# Fitting a two-helix minibinder to an EVE domain

The surface this binder covers is a patchwork of helices, strands and loops, with aromatic side chains set among charged and polar ones. It belongs to an EVE domain-containing protein from Bacillaceae. The binder is a 64-residue minibinder with two helices.

Target sequence: MPQKAYLINTNRSGCPNGRDERDMLANAKCAAYFSPWKEKIKKLQEGDLVFLYSNKRGIIARGVATGVVQAADHEDENGIHWDEEFYMKLYDFDILSSPMPAANICQTAGHKIMFGQTLTPVKAESGKAIWDEITRHYINT

Starting binder: GEEERIEAYNELAEIKDILEGMIRFNHSVVKASESEEAKEVARENIAIIKKIAAKVQKRLDELQ

Structure prediction before any mutation:
């Protein structure tokens, strides 16, 4: 299967205290919550490039999709919601030493990307360029 | 054109955020309310909101 690339939002809009984002980072995963958004995780196939995007900050982590979708209970300030998290663990997971801002993402991609959706497809060549830029400038620098 | 596409996308993205808040609120009513009548109304609301959210999400996907 040809490799694809995606931004996955860390849900800062739905979870302003950052719990969902911290959980993704701590568990080296991408995730989405409640229907119809959680089902977006099913689009990821093994080998796809995944970038975790934090609203108003930029890309904060990256990894390679394992292709295995799992369900978990989702906990928020209102309690536990059964099976309302779908997630996927990521290989080669790296947390960036500083966020890659939206402007730098678009400059590296060579075109405008609209941010804020749960899952945003990125052209394969743009995804590779973003991956390489992160390696050069945003990892252990 | 491009301006209209970006404006439509941004408007629908705002609507998506509202629908997500409504879904989270109604789920909390189903979990926490002592009133079975309130829980049933919340379940009905969730079903309606999911249908609307699916249409909004389809349009967002088309606009990317």
């Amino acid at each position: 299967m040809p490799q694809k690339a995606y931004l996955i939002n860390t849900n800062r809009s739905g979870c302003p205290n950052g719990r969902d984002e911290r959980d993704m980072l701590a568990n080296a995963k991408c995730a989405a919550y409640f229907s119809p958004w959680k089902e977006k995780i099913k689009k990821l196939q093994e080998g796809d490039l995944v970038f975790l995007y934090s609203n108003k900050r930029g890309i904060i982590a990256r990894g390679v999709a394992t292709g295995v979708v799992q369900a978990a209970d989702h906990e928020d300030e209102n309690g536990i919601h059964w099976d309302e998290e779908f997630y996927m663990k990521l290989y080669d997971f790296d947390i960036l030493s500083s966020p890659m801002p939206a402007a730098n993402i678009c400059q590296t991609a060579g075109h405008k990307i609209m941010f804020g959706q749960t899952l945003t497809p990125v052209k394969a060549e743009s995804g590779k360029a973003i991956w390489d830029e992160i390696t050069r400038h945003y990892i252990n620098t | 054109g491009e301006e209209e596409r970006i404006e439509a996308y941004n408007e629908l993205a705002e609507i998506k955020d509202i629908l997500e808040g409504m879904i989270r609120f109604n789920h909390s009513v189903v979990k926490a309310s002592e009133s079975e009548e309130a829980k049933e109304v919340a379940r009905e609301n969730i079903a309606i909101i999911k249908k609307i959210a699916a249409k909004v999400q389809k349009r967002l996907d088309e606009l990317q």

All structures and binding effects here are inferred by computation, not observed in experiments. Each design is made from the current lead and compared with it, and the starting binder holds that role first.

## Along helix 1

What does Glu20→Asp do in the middle of helix 1?

Prediction: The design is expected to bind far more weakly. In the lead, binder Glu20 lies against target Trp37. Aspartate keeps the charge but is one carbon shorter, so reach may matter here. The variant has no reliable pose in which to check that.

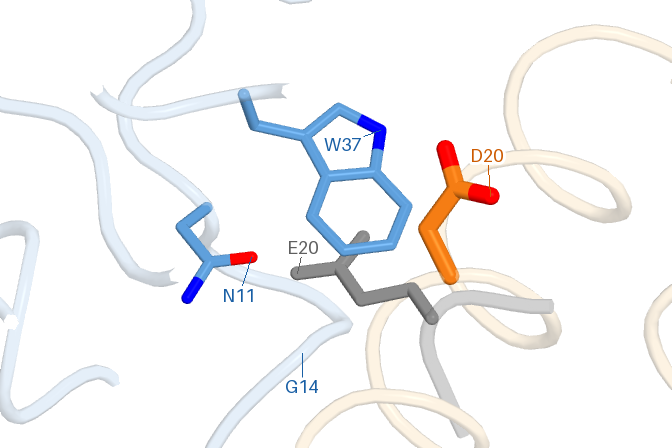
Glu20→Asp near target Asn11, Gly14 and Trp37, with the old side chain gray, the new one orange and target residues blue. These views use one predicted model apiece and draw its polar contacts as dashes; only those that persist from model to model count as bonds in the text.

How does Arg24→Lys fare, one turn along?

Prediction: Predicted binding is reduced, and the binder's placement is uncertain. Binder Arg24 forms salt bridges with target Asp20 and Asp76 and rests on target Phe34. Lysine is also positive, but its amine may not bridge acids as well as arginine's broad, flat guanidinium group.

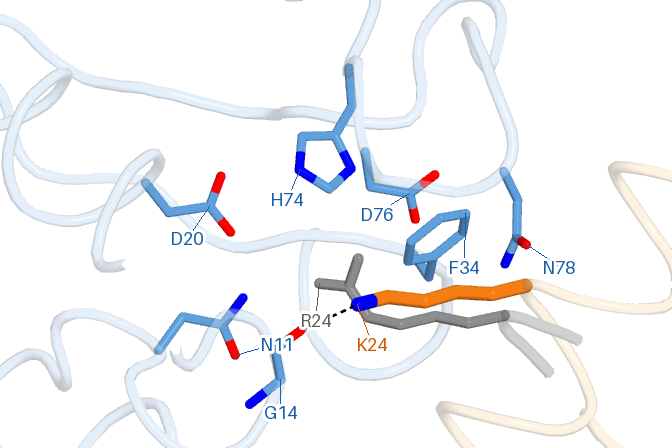
Arg24→Lys beside target Asp20, Phe34 and Asp76.

What about Tyr9→Glu + Asp61→Glu, one mutation on each helix?

Prediction: This is a poorer predicted binder, with no dependable pose. Binder Tyr9 sits against target Met114 and Gln117, while binder Asp61 pairs with target Lys40. Trading a ring for an acid is the bigger chemical change, but this design cannot separate the two.

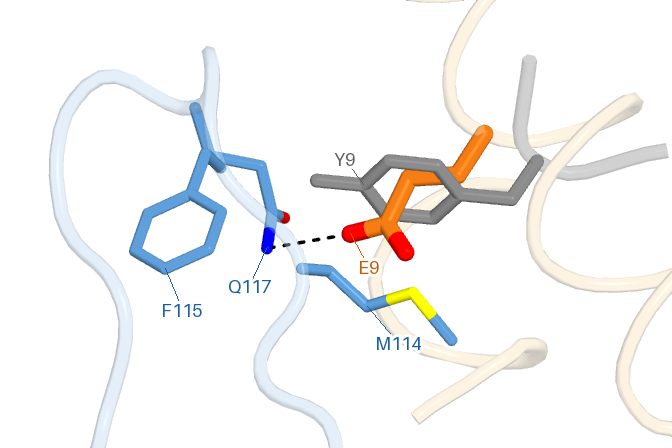
Tyr9→Glu near target Met114, Phe115 and Gln117.

Does Arg5→Met, near the start of helix 1, make a difference?

Prediction: Predicted binding is essentially unchanged, and the lead stays. Binder Arg5 only grazes target Met114, and methionine makes no lasting contact, as fits a position at the edge of the interface.

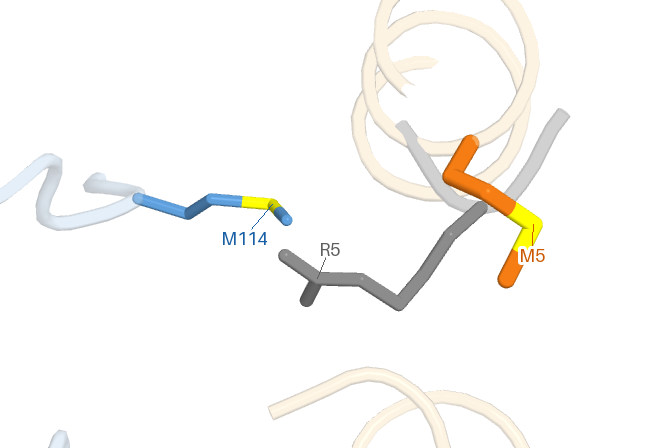
Arg5→Met beside target Met114.

What happens with Ile23→Ser + Lys31→Met, both on helix 1?

Prediction: The design is predicted to bind far more tightly and becomes the current lead, so both mutations carry forward. Binder Ile23 contacts target Phe34 and Trp37, whereas serine keeps only Trp37. Binder Lys31 hydrogen-bonds to the backbone of target Ile80, whereas methionine just brushes target Ile80, His81 and Trp82. These contacts do not explain the gain, and neither mutation can be credited alone.

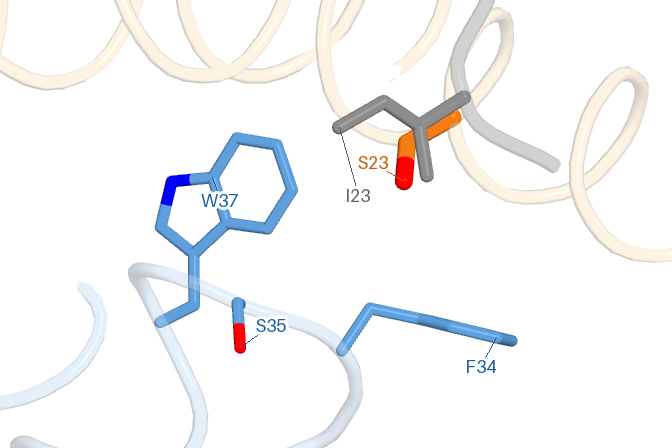
Ile23→Ser near target Phe34, Ser35 and Trp37.

How does the same helix respond to Ile6→Glu + Arg24→Met?

Prediction: Predicted binding is greatly reduced, and no trustworthy pose emerges. In the lead, binder Ile6 touches target Met114. Binder Arg24 pairs with target Asp20 and hydrogen-bonds to target His74 and the Gly14 backbone. Methionine cannot replace those polar links, and glutamate puts charge at a nonpolar contact, so either could contribute.

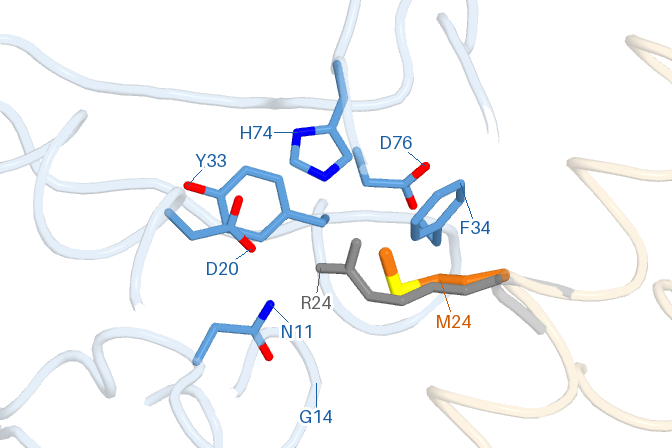
Arg24→Met, laid onto the earlier design's pose, near target Gly14, Asp20, Phe34 and His74.

## Helix 2 and the target's Ser35 to Lys40 stretch

What follows from Lys50→Arg + Ala53→Glu on helix 2?

Prediction: The result is a much poorer predicted binder that cannot be placed reliably. Binder Lys50 leans on target Ser35, and binder Ala53 nestles against target Pro36 and Trp37. A larger, charged side chain may fit badly against those rings, though the arginine could share the blame.

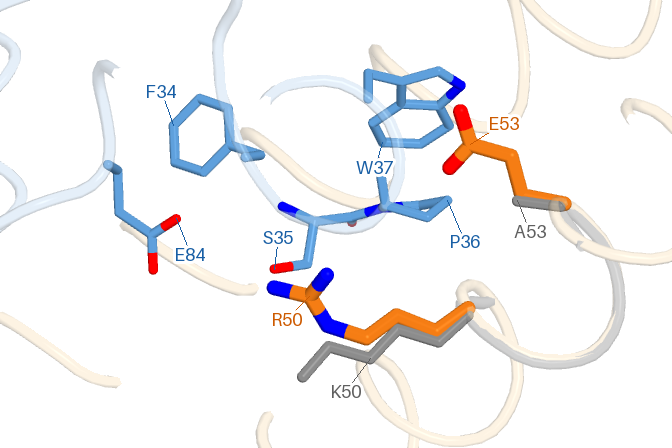
Lys50→Arg + Ala53→Glu, laid onto the earlier design's pose, near target Ser35, Pro36 and Trp37.

What does Asp61→Glu do by itself, late in helix 2?

Prediction: Predicted binding is improved, making this the current lead. Both acids form a salt bridge with target Lys40, but the longer one may allow the binder to settle differently. Binder Gln57 now meets that lysine too, and binder Lys16 leaves target Trp37 for Thr118 and the Gly116 backbone. Tyr9→Glu therefore looks the likelier cause of the earlier paired loss, though the background differs.

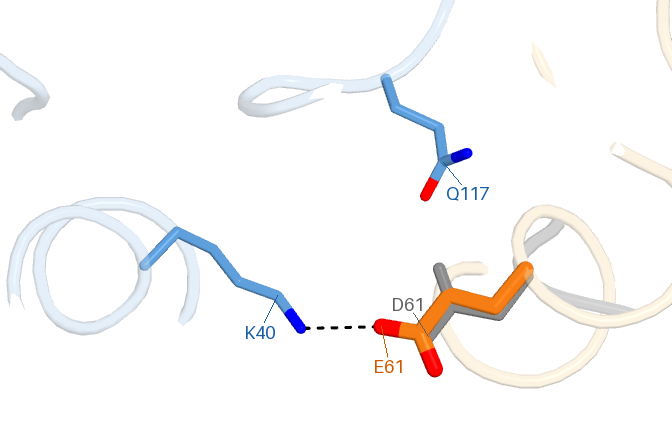
Asp61→Glu beside target Lys40 and Gln117.

And Gln57→Trp, one turn back?

Prediction: It is predicted to bind far more weakly, with its pose unresolved. Binder Gln57 lies along target Lys40 and hydrogen-bonds to target Gln117. A bulky, rigid indole may be hard to accommodate in place of that flexible amide.

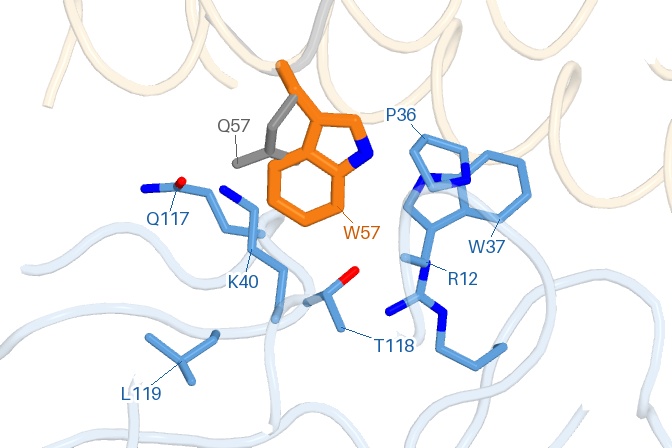
Gln57→Trp, laid onto the earlier design's pose, near target Trp37, Lys40 and Gln117.

Where does Ser28→His + Ala53→Trp, spanning both helices, leave the design?

Prediction: Predicted binding is sharply reduced, again without a credible pose. Binder Ser28 hydrogen-bonds to target Asn78, and binder Ala53 faces target Pro36 and Trp37. Both small residues become rings, so crowding at either site is plausible.

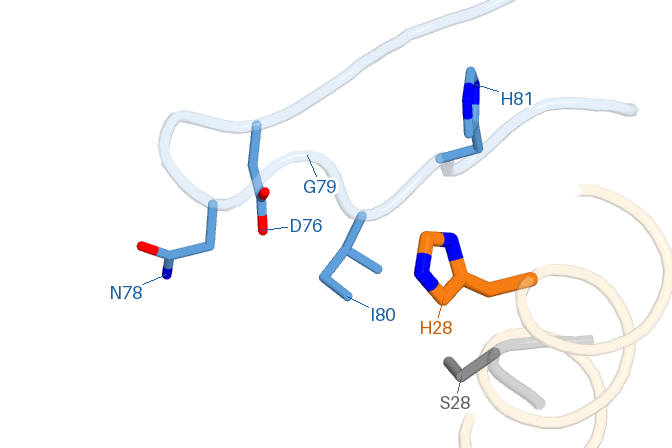
Ser28→His near target Asp76, Asn78 and Ile80.

## Around target Phe34 and Trp37, and out to the rim

What is the effect of Glu20→Tyr + Ala54→Ser, one on each helix?

Prediction: This is a better predicted binder, and both mutations pass into the current lead. Binder Glu20 contacts target Trp37 and forms a salt bridge with target Arg12. With tyrosine the pose shifts, and the ring meets target Asn11, Gly14, Cys15, Tyr33, Phe34 and Trp37, with a hydrogen bond to target Asp20. Binder Ser54 only skims target Pro36, where alanine has no steady contact. The tyrosine seems the likelier contributor, but it is not tested alone.

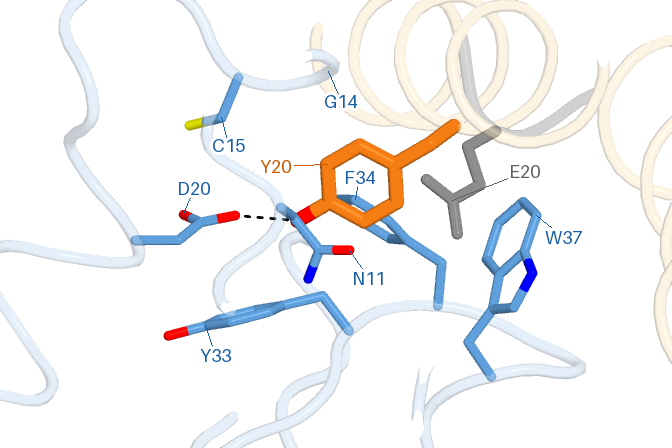
Glu20→Tyr among target Asn11, Asp20, Tyr33, Phe34 and Trp37.

How does Lys16→His + Met31→Asp on helix 1 compare?

Prediction: It is predicted to bind much more weakly. Binder Lys16 spans target Trp37 and Thr118, while histidine hydrogen-bonds to the former and loses the latter. Binder Met31, now resting on target His74, Asp76 and Trp82, gives way to an aspartate hydrogen-bonded to target His81. The new polar links may not repay the lost packing.

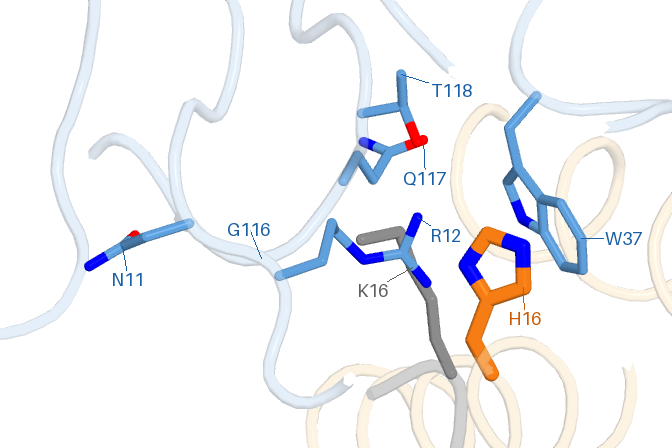
Lys16→His near target Arg12, Trp37 and Thr118.

What if Glu61→Gln removes a charge from helix 2?

Prediction: Predicted binding is about the same, and the lead keeps Glu61. The salt bridge to target Lys40 disappears, leaving only glancing contact with it and target Gln117. Since glutamine matches glutamate while aspartate trails it, length may count for more than charge here.

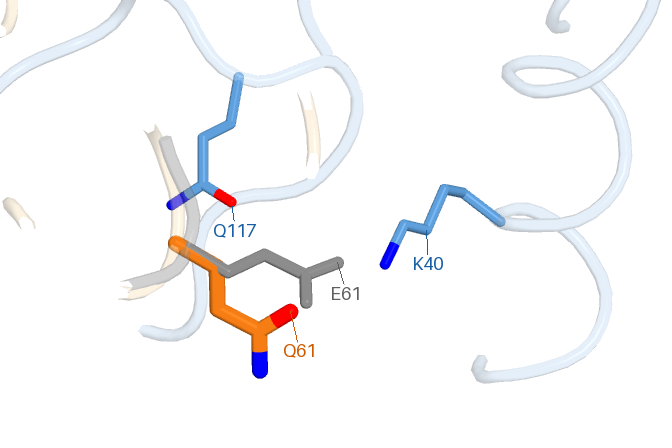
Glu61→Gln beside target Lys40 and Gln117.

What comes of Arg24→Ile + Ser54→Trp?

Prediction: This is a far poorer predicted binder. Binder Ile24 touches target Cys15 and Phe34 but lacks arginine's salt bridges, now made to target Asp20 and Asp83. On helix 2, Trp54 lies against target Pro36. The lost charge pairing is a likely cause, consistent with the other Arg24 replacements, although the added bulk may also cost something.

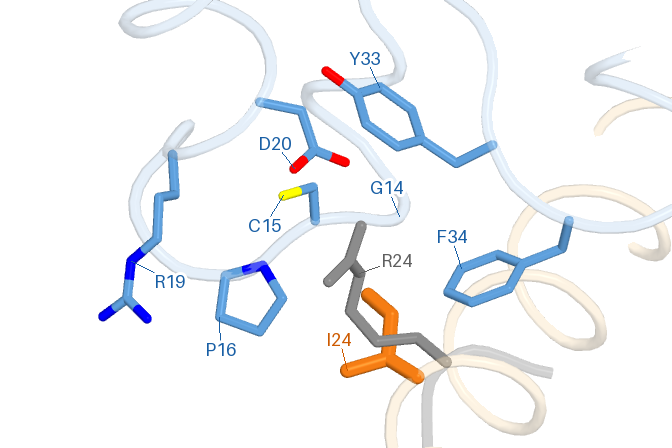
Arg24→Ile near target Cys15, Arg19, Asp20 and Phe34.

How does His27→Ser + Gln57→Trp turn out?

Prediction: Predicted binding is greatly reduced. On helix 1, binder His27 contacts target Phe34 and Glu84, and serine retains only Phe34. Binder Trp57 stays against target Lys40. Farther away, binder Tyr9 loses its hydrogen bond to the target Met114 backbone, hinting that the disturbance spreads.

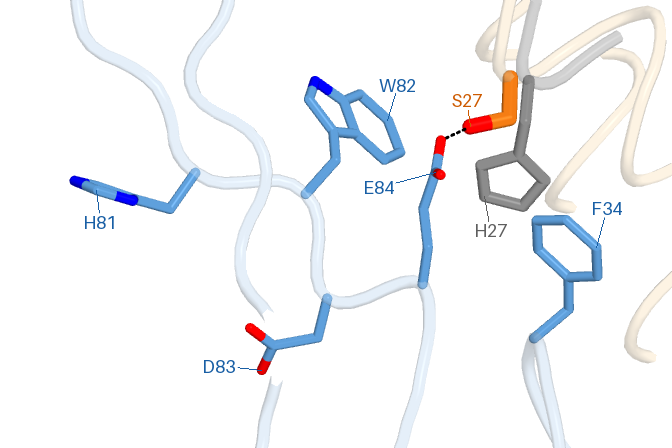
His27→Ser near target Phe34, Trp82 and Glu84.

What does Gln57→Trp do alone in this lead?

Prediction: The design is predicted to bind more weakly. Both side chains contact target Lys40, so the contacts offer no clear reason. The loss is smaller than with His27→Ser included, which suggests that binder His27 makes its own contribution.

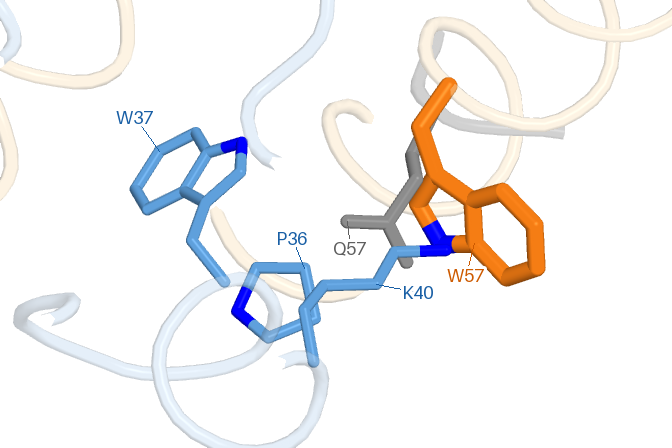
Gln57→Trp beside target Pro36, Trp37 and Lys40.

What about Tyr9→Ile + Ala13→Ile, on adjacent turns of helix 1?

Prediction: Predicted binding is reduced, and the pose shifts. Binder Tyr9 hydrogen-bonds to the backbone of target Met114, Gly116 and Gln117, whereas isoleucine simply rests on Met114. Binder Ile13 covers target Gly116 and Gln117, more than alanine reaches, but that apparently does not compensate.

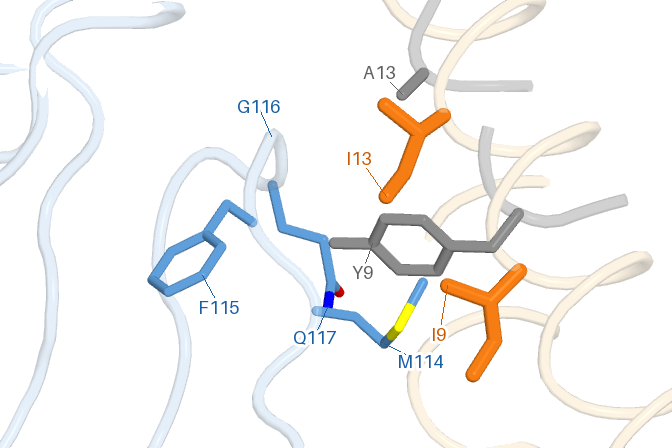
Tyr9→Ile + Ala13→Ile along target Met114, Gly116 and Gln117.

How do the neighboring mutations Leu19→Lys + Tyr20→Leu fare?

Prediction: Together they give a much poorer predicted binder. Binder position 19 contacts target Trp37 either way. Binder Leu20, however, keeps only Trp37 from tyrosine's broad footprint and loses the hydrogen bond to target Asp20. That is the likelier problem, though the new charge may add to it.

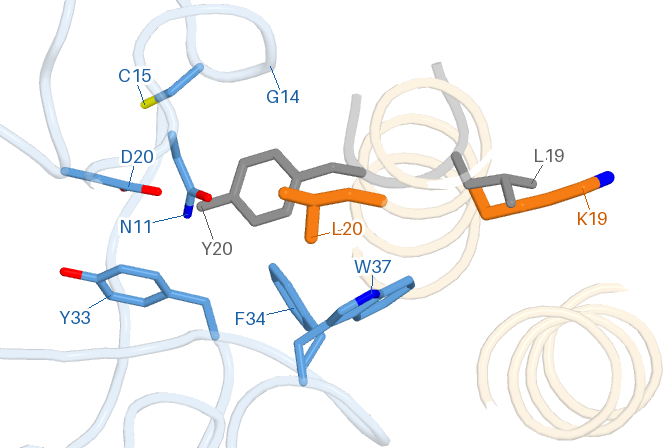
Leu19→Lys + Tyr20→Leu near target Asp20, Tyr33, Phe34 and Trp37.

What happens with Asp17→Tyr + Gln57→Asn, one on each helix?

Prediction: The design is predicted to bind far more weakly, and in a different pose. Binder position 17 moves from target Ser13 to Phe34 and Trp37. Binder position 57 leaves target Lys40 and hydrogen-bonds to the target His81 backbone. The whole interface rearranges, so neither mutation can be singled out.

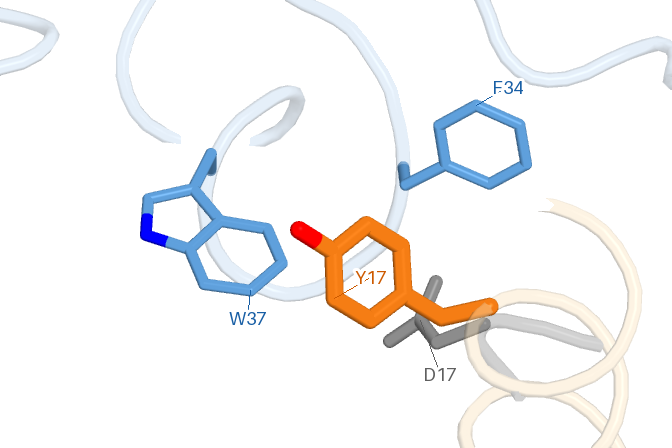
Asp17→Tyr near target Phe34 and Trp37, with the old binder laid onto the new pose.

## The whole interface

The best design overall carries Glu20→Tyr + Ile23→Ser + Lys31→Met + Ala54→Ser + Asp61→Glu. It is predicted to bind far more tightly than the starting binder, and its interface is modelled with confidence.

Its sequence: GEEERIEAYNELAEIKDILYGMSRFNHSVVMASESEEAKEVARENIAIIKKIASKVQKRLEELQ

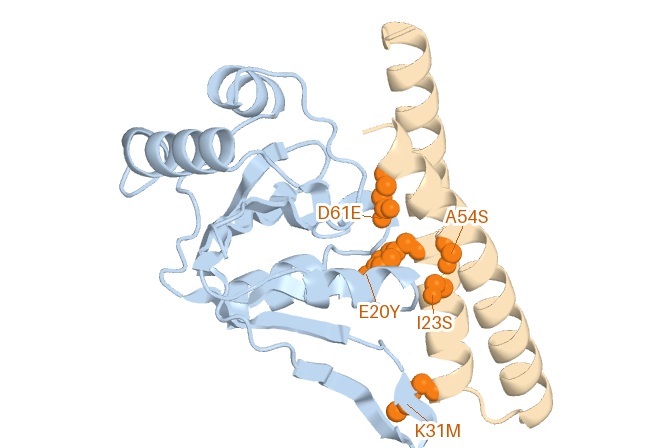
The final complex, with the target pale blue, the binder pale orange and side chains that differ from the start as orange spheres.

On binder helix 1, the predictions favor side chains that both pack and make polar links. Tyr20 covers the target's aromatic patch around Phe34 and Trp37, Arg24 pairs with target acids, and Tyr9 hydrogen-bonds to the backbone of the target's Met114 to Gln117 loop. Binder His27 appears to help beside target Phe34. Binder Ser23 and Met31 are favored as a pair, with their separate roles unresolved.

On helix 2, they favor a small Ala53 against target Pro36 and Trp37, a flexible Gln57 along target Lys40, and glutamate or glutamine at position 61.

The clearest things to avoid, judging by predictions for single mutations, are aspartate at binder position 20, lysine at 24 and tryptophan at 57. Paired mutations also argue, less directly, against enlarging Ala53, making position 24 nonpolar, or replacing either interface tyrosine with an aliphatic side chain. In these models, matching the target's charge is not enough, because a side chain's length and shape matter too.